# Nanobody design against the UPF0102 protein DCY57_08090

The target is DCY57_08090, a UPF0102 family protein from Bacteroidota, or possibly one domain of it. Its site combines hydrophobic strand residues, a loop rich in glycine and proline, and the end of a helix with the loop that follows.

Target sequence: MPSKTQHKGSVGEHLVAKWLQEKGYLLLESNYRYLKAEIDLIMIQPPQRGGPVGDLVFIEVKWRRHADFAPPEAAVTLAKQRRLIQAAAAFMRERRLEASCCQFDVIALTGEGASLSIEHYESAFLG

The binder is a 112-residue nanobody (VHH), starting from: EVQLVESGGGLVQAGGSLRLSCVASGITIGNELHAWYRQPPGNERDWVATIIGDATNQADSVKGRFTVSRDNAKNTLYLQMNSLEPEDTATYYCWDYANQIWGQGTLVTVSS

The two are predicted to dock like this:
């Protein structure tokens, strides 16, 4: 169960995962839960210099039907940020990755169908 | 005592294949991060491949030719090496990220 992505109908998360995999990201986990937090995707960036592993990336996927003025990072409250940081730390202990560099990204999906756009906000907040 | 022991090296003709094994004792390989490195004669160690959970990645120089895998029932990592080239000649090491330990190495020699 923990090693398999549970497919429960989140189209946005699947689109983002495939989009990032085409860019060389490796998917470790989907919908990782710890206490009251859920991390949408946990991935590893492509290694920058061909090292053993790139940076660990914890990803929040946000679906927006319309363009908004608010930056996507503002949609993650400080309380939610703390919970996500706690969940990320738990994942890193579970997989023995405490020495890895990590970052928290937001990926926003805007529109539908042929007009769908994807915006990737790297390091949207600090852990 | 935590140990990683590589085996399966040897002399092989260019174009041939070898399968390297890395047996762990004192730790469980599990879903944790492990890697294969190699040290060509007179050179520094170079990263070859990484495995963590079900995810794998390889250096560009071996992509499509080398495959990393594991068998948790045997607590063993594998490196399948196909289409070997003389430039692949090196001592191959497995590496455990969490404990920062190396195996003793196994020599692979690829002749033209």
């Amino acid at each position: 169960m923990p090693s398999k992505t549970q497919h429960k109908g989140s189209v946005g998360e699947h689109l983002v995962a495939k989009w990032l995999q085409e860019k060389g990201y490796l998917l470790l986990e989907s919908n990782y839960r710890y206490l009251k937090a859920e991390i949408d995707l946990i991935m590893i960036q492509p290694p920058q210099r061909g090292g053993p592993v790139g940076d660990l990336v914890f990803i929040e996927v946000k679906w927006r039907r319309h363009a908004d003025f608010a930056p996507p990072e503002a949609a993650v409250t400080l309380a939610k940020q703390r919970r996500l940081i706690q969940a990320a730390a738990a994942f890193m202990r579970e997989r023995r990755l405490e020495a890895s560099c990590c970052q928290f990204d937001v990926i926003a999906l805007t529109g539908e169908g042929a007009s769908l756009s994807i915006e990737h906000y790297e390091s949207a907040f600090l852990g | 005592e935590v140990q990683l022991v590589e085996s399966g090296g040897g002399l092989v003709q260019a174009g041939g294949s070898l399968r390297l094994s890395c047996v762990a004792s004192g730790i469980t390989i599990g879903n944790e991060l492990h890697a294969w490195y190699r040290q060509p004669p007179g050179n520094e160690r170079d990263w070859v491949a990484t495995i963590i959970g079900d995810a794998t990645n390889q250096a560009d120089s071996v992509k499509g030719r080398f495959t990393v895998s594991r068998d948790n029932a045997k607590n063993t990592l594998y490196l399948q090496m196909n289409s070997l080239e003389p430039e692949d000649t090196a001592t191959y090491y497995c590496w455990d990220y969490a404990n920062q330990i190396w195996g003793q190495g196994t020599l692979v020699t690829v002749s033209s």

Numbering runs sequentially along each chain, not by an antibody scheme. All structures and binding outcomes here are computed from modelled interfaces, not measured. Each variant is built on, and compared with, the working design, meaning the best one so far.

## 1. A55W

The binder's Ala55, in CDR2, rests against the target's strand residue Leu26. Variant A55W shows a large predicted loss in affinity. The model cannot place it reliably, so no new contacts can be described. A broad, rigid indole may be hard to fit against the strand.

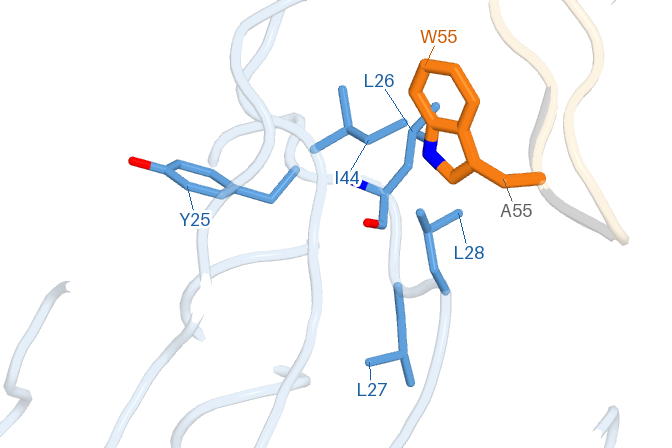
A55W laid onto the earlier pose near target Leu26, Leu27 and Leu28, with the old side chain gray, the new one orange and target residues blue. These views use one predicted model apiece and draw its polar contacts as dashes; only those that persist from model to model count as bonds in the text.

## 2. L33W

The binder's Leu33, in CDR1, packs against the target's Val53 and Leu97. Relative to the working design, L33W greatly weakens the predicted association. No dependable pose emerges. Tryptophan is hydrophobic too, but probably too large for the space between these aliphatic side chains.

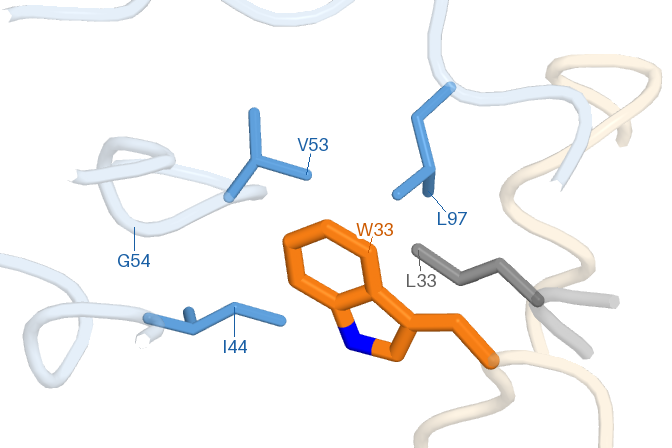
L33W with target Ile44, Val53, Gly54 and Leu97.

## 3. L33I, D54A and Y97F

Binder Leu33 contacts target Val53 and Leu97, while Asp54 in CDR2 has no steady partner. Tyr97 in CDR3 lies against the target's Leu97 and hydrogen-bonds to its Ser100 backbone. With L33I, D54A and Y97F present, the binder's hold is expected to loosen sharply.

The binding geometry becomes uncertain. Isoleucine branches closer to the backbone than leucine, and phenylalanine lacks tyrosine's hydroxyl, but no single swap can be blamed.

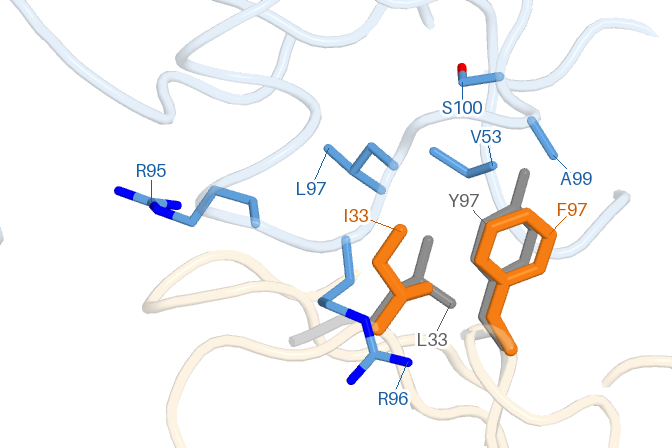
Y97F and L33I laid onto the earlier pose near target Val53, Leu97 and Ser100.

## 4. D54E, N57Y and Y97W

Binder Asp54 makes no lasting contact, Asn57 only grazes target Leu26 and Pro47, and Tyr97 meets target Leu97 and Ser100. In the model, D54E, N57Y and Y97W together appear to impair binding severely. The variant has no convincing placement. Two bulkier aromatics could crowd the interface, though their effects cannot be separated from each other or from D54E.

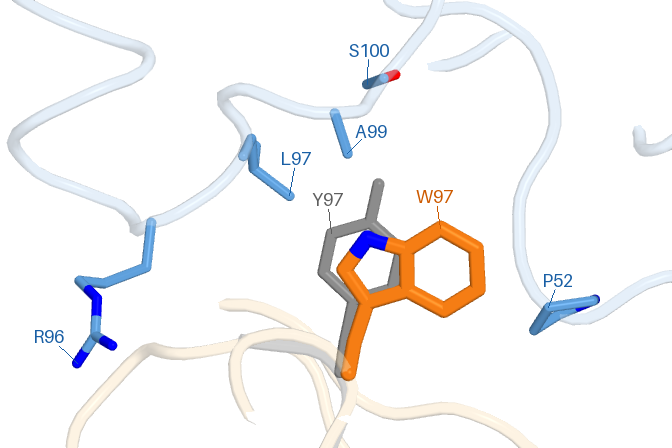
Y97W laid onto the earlier pose near target Arg96, Leu97, Ala99 and Ser100.

## 5. L33A

This swap shortens binder Leu33, which touches target Val53 and Leu97. Once L33A is made, the predicted interaction is undermined, plainly but less than with tryptophan. The pose is again unresolved. A methyl group probably leaves a gap where leucine supplies hydrophobic contact.

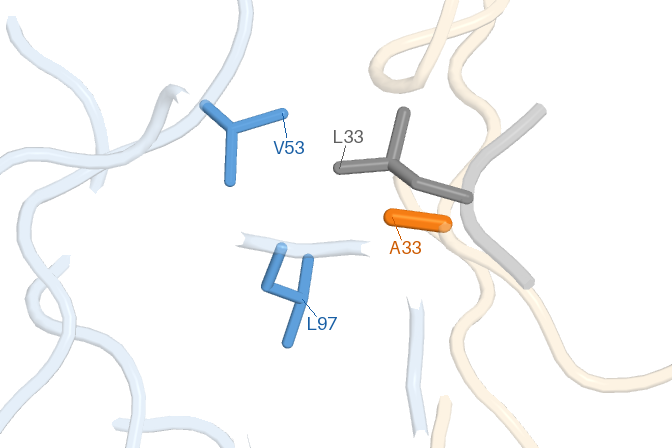
L33A with target Val53 and Leu97.

## 6. L33R

Here a charged side chain replaces binder Leu33 beside target Val53 and Leu97. As a result of L33R, predicted affinity decreases steeply. The model settles on no trustworthy arrangement. Arginine is longer than leucine, and burying its charge among nonpolar groups is likely to be costly.

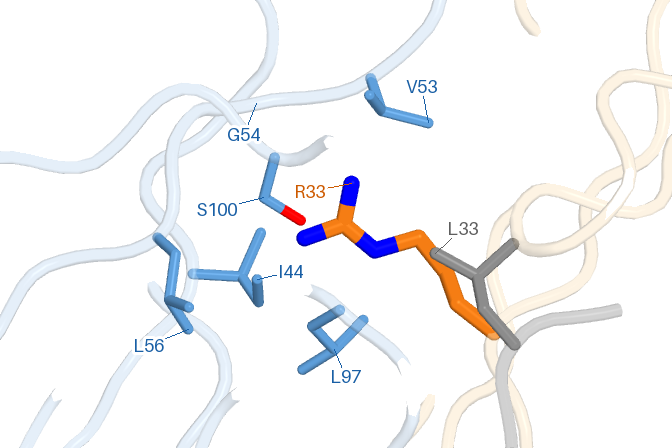
L33R with target Ile44, Val53, Leu56 and Leu97.

## 7. Y97M

The binder's Tyr97 sets its ring against the target's Leu97 and its hydrogen bond on the Ser100 backbone. Variant Y97M gives a large predicted gain in affinity and becomes the working design.

Met97 packs against target Ala99 and Ser100, and the binder's framework Asp46 gains a salt bridge to target Arg49. Tyrosine's hydrogen bond therefore seems dispensable. A slimmer side chain may let the nanobody seat better, which would fit a new contact appearing elsewhere.

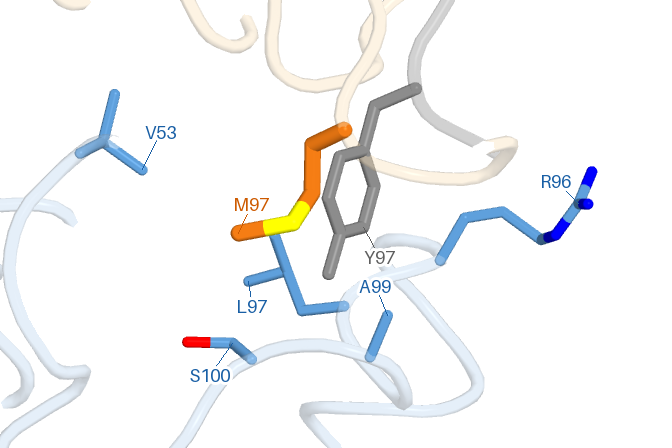
Y97M with target Leu97, Ala99 and Ser100.

## 8. T50M

The binder's Thr50, in CDR2, initially hydrogen-bonds to the target's Pro52 backbone, but in the working design it merely brushes Leu26 and Val53. Against that design, T50M clearly strengthens the predicted association and is carried forward.

Met50 reaches target Leu26, Ile44, Pro47 and Val53. Binder Asp46 gains a hydrogen bond to the target's Gly50 backbone and binder Trp47 now meets Val53, while Met97 loses its packing on target Ser100. Methionine's flexible, nonpolar chain probably fills a hydrophobic hollow that threonine is too short to occupy.

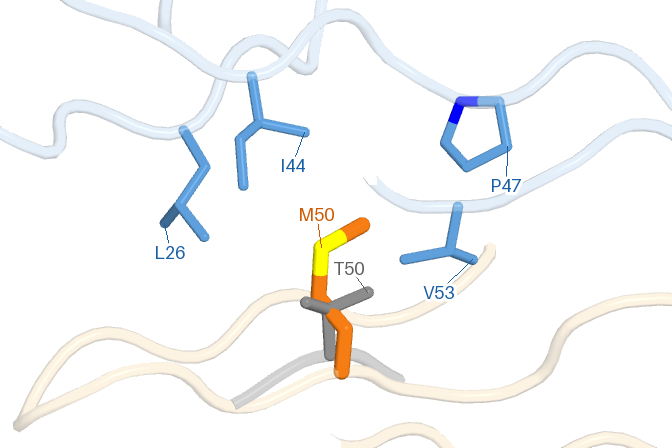
T50M with target Leu26, Ile44, Pro47 and Val53.

## 9. M97N

Binder Met97 now only skims target Val53, Gly54, Arg96, Leu97, Ala99 and Ser100. With M97N in place, the binder's hold is expected to stay about the same, so the working design keeps methionine.

Asn97 hydrogen-bonds to target Ser100. Binder Leu33 picks up target Ile44, and binder Tyr37 bonds to the target's Gly51 backbone, without a clear net benefit. Since polar and nonpolar residues both serve, the earlier gain may owe more to removing the ring than to methionine itself.

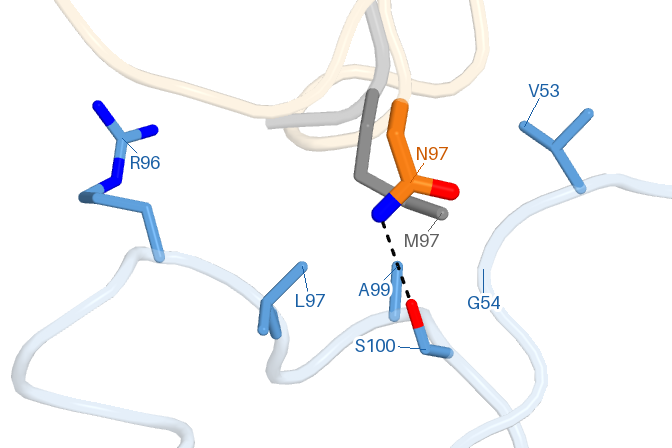
M97N with target Arg96, Leu97, Ala99 and Ser100.

## 10. A55K, T56R and W95G

Binder Ala55 sits on target Leu26, Thr56 hardly reaches that residue, and Trp95 in CDR3 has only a glancing contact with target Val53. In the model, A55K, T56R and W95G together appear to improve binding clearly, and all three enter the working design.

Lys55 extends across target Leu26, Leu27 and Leu28. Arg56 remains marginal, Gly95 has no steady contact, and binder Asn99 gains a hydrogen bond to target Arg96. Unlike tryptophan, lysine can plausibly drape its hydrocarbon stem over the strand while leaving its charge in water. Removing Trp95 could also ease crowding, so the credit belongs to the set.

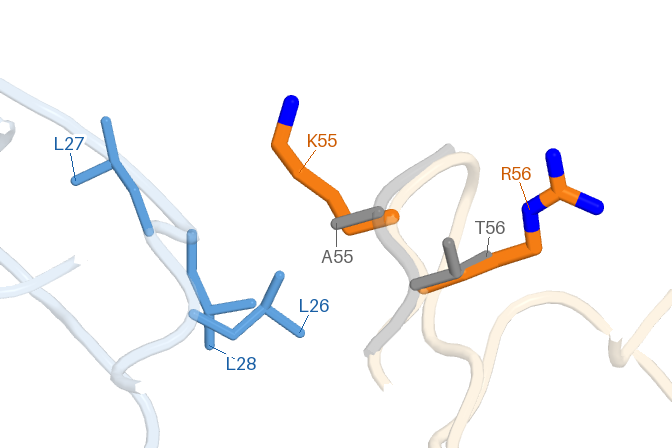
A55K and T56R with target Leu26, Leu27 and Leu28.

## 11. I52P

The binder's Ile52, in CDR2, packs against the target's Leu97. Once I52P is made, the predicted interaction is badly undermined. No reliable complex is obtained. Proline has less reach, lacks a backbone NH and restricts the chain, so it may both lose the contact and distort CDR2.

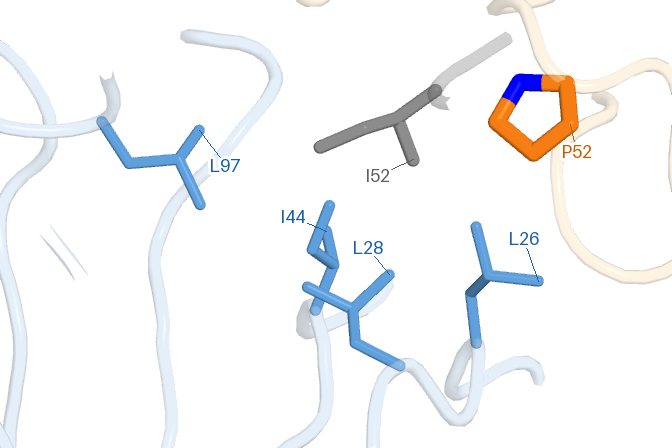
I52P laid onto the earlier pose near target Leu26, Leu28, Ile44 and Leu97.

## 12. M50T, N57L and A98V

Binder Met50 contacts target Leu26, Ile44, Pro47 and Val53. Asn57 now hydrogen-bonds to the target's Gly24 backbone and leans on Leu26, and Ala98 touches target Arg96. As a result of M50T, N57L and A98V, predicted affinity falls heavily.

The model cannot position this variant with confidence. Restoring threonine undoes an earlier gain, leucine cannot make asparagine's side-chain hydrogen bond, and valine adds bulk beside Arg96. Any of these could contribute.

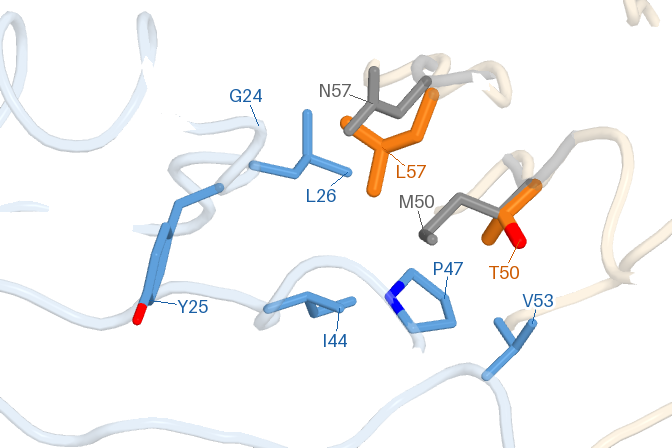
M50T and N57L laid onto the earlier pose near target Gly24, Leu26, Ile44, Pro47 and Val53.

## 13. L33F

Binder Leu33 now nestles among target Ile44, Val53 and Leu97. Variant L33F brings a large predicted loss in affinity, and its pose is undetermined. Taken with the tryptophan, alanine and arginine variants, this suggests that the pocket selects for size and shape as well as hydrophobicity.

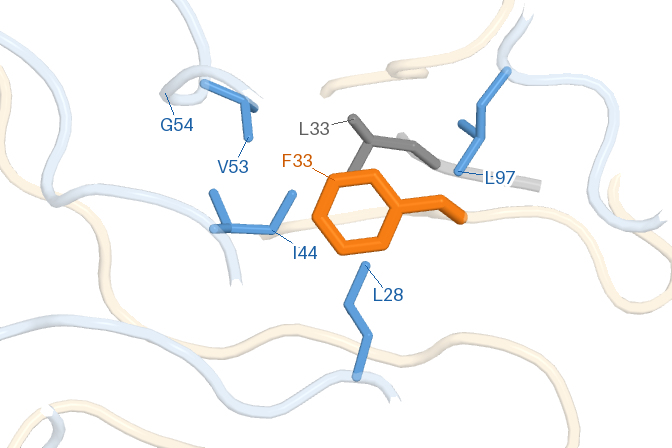
L33F with target Ile44, Val53 and Leu97.

## 14. Q100R

The binder's Gln100, in CDR3, lies against the target's Ala99. Relative to the working design, Q100R greatly weakens the predicted association. The nanobody adopts a different pose, with Arg100 against target Val53. A longer, positive side chain may be unwelcome near the target's arginines, but the contacts do not explain the shift.

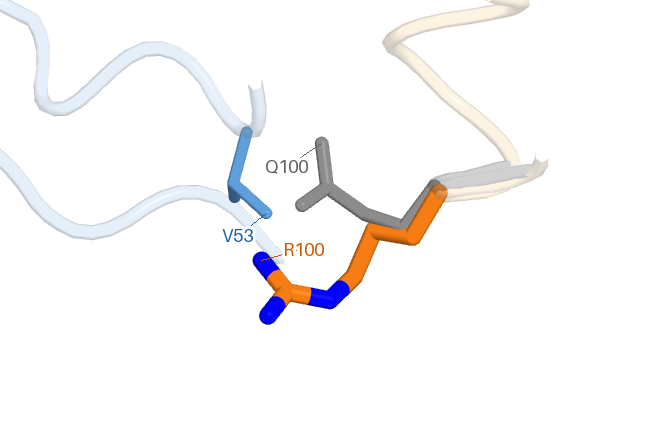
Q100R with target Val53, the old binder laid onto the new pose.

## 15. E32Y, L33Y and M50H

Binder Glu32, in CDR1, forms a salt bridge with target Arg96. Leu33 and Met50 share target Ile44 and Val53, with Leu33 also reaching Leu97 and Met50 reaching Leu26 and Pro47. With E32Y, L33Y and M50H present, the binder's hold is expected to loosen drastically.

No credible pose remains. The swaps remove a charge pair and put polar rings into an aliphatic cluster, all plausible costs that this variant cannot separate.

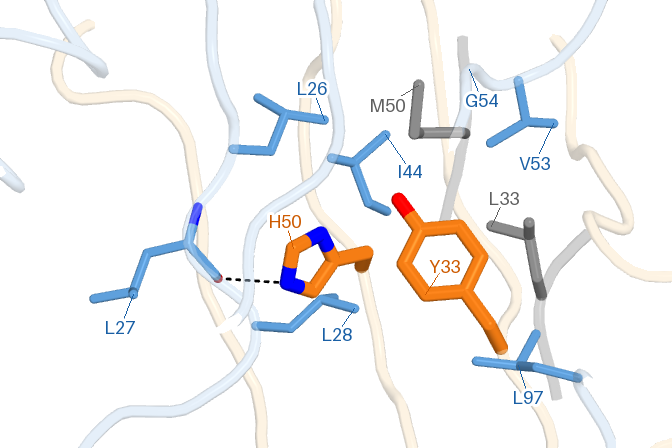
L33Y and M50H with target Leu26, Ile44, Val53 and Leu97.

## 16. N57F

Binder Asn57 hydrogen-bonds to the target's Gly24 backbone and rests on Leu26. In the model, N57F appears to impair binding severely.

Phe57 spreads over target Leu26, Leu27 and Leu28, but the Gly24 bond disappears and the framework contacts rearrange. Binder Tyr37 gains target Pro47, Trp47 gains Leu26, and Arg45 makes a backbone hydrogen bond with target Gly50. Meanwhile, binder Ala35 and Trp47 lose Val53, and Asp46 loses its bond to Gly50. The ring's extra packing probably comes at the expense of the overall fit.

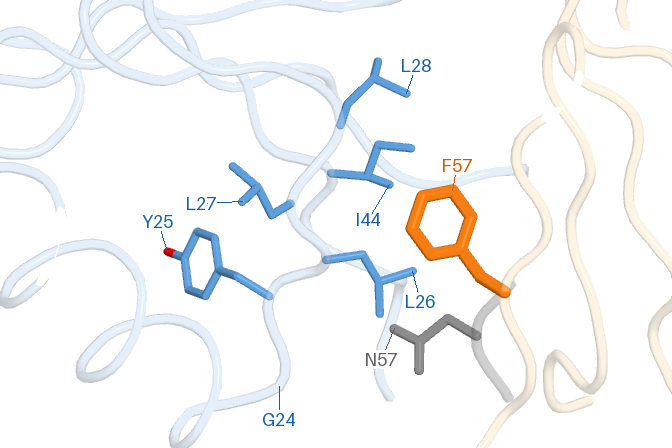
N57F with target Gly24, Leu26, Leu27 and Leu28.

## The final design

The best design overall is variant 10, which carries T50M, A55K, T56R, W95G and Y97M. It is predicted to bind far better than the starting nanobody, with a confidently modelled interface.

Final sequence: EVQLVESGGGLVQAGGSLRLSCVASGITIGNELHAWYRQPPGNERDWVAMIIGDKRNQADSVKGRFTVSRDNAKNTLYLQMNSLEPEDTATYYCGDMANQIWGQGTLVTVSS

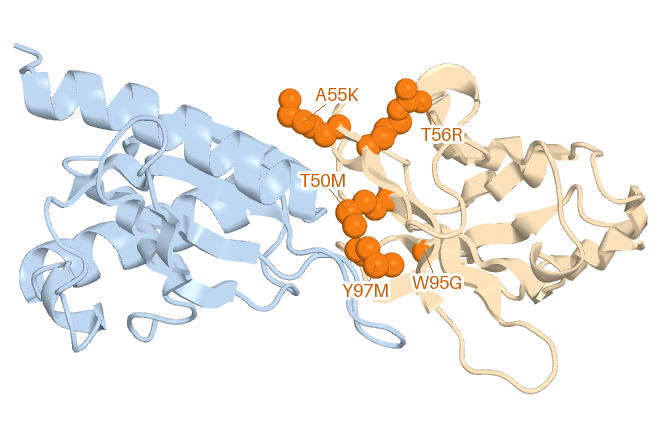
The whole final complex, with the target pale blue, the binder pale orange and side chains that differ from the start as orange spheres.

## What this target wants

The predictions favor aliphatic packing on the target's Leu26, Ile44, Pro47, Val53 and Leu97. On the binder, this means leucine at 33, a long flexible methionine at 50 and isoleucine at 52. Framework Tyr37 and Trp47 help enclose target Val53, as does Ala35.

Around that core, the favored design has polar anchors: binder Glu32 and Asn99 to target Arg96, Asn57 to the Gly24 backbone, Asp46 to the Gly50 backbone and Tyr37 to the Val53 backbone. Binder position 97 does best with a non-aromatic side chain such as methionine or asparagine. Lys55 along the target's leucine strand is favored as part of a set with Arg56 and Gly95.

The predictions argue against aromatic rings at binder positions 33, 55 and 57, alanine or arginine at 33, proline at 52 and arginine at 100. They favor filling hydrophobic gaps with flexible side chains while preserving the surrounding hydrogen bonds.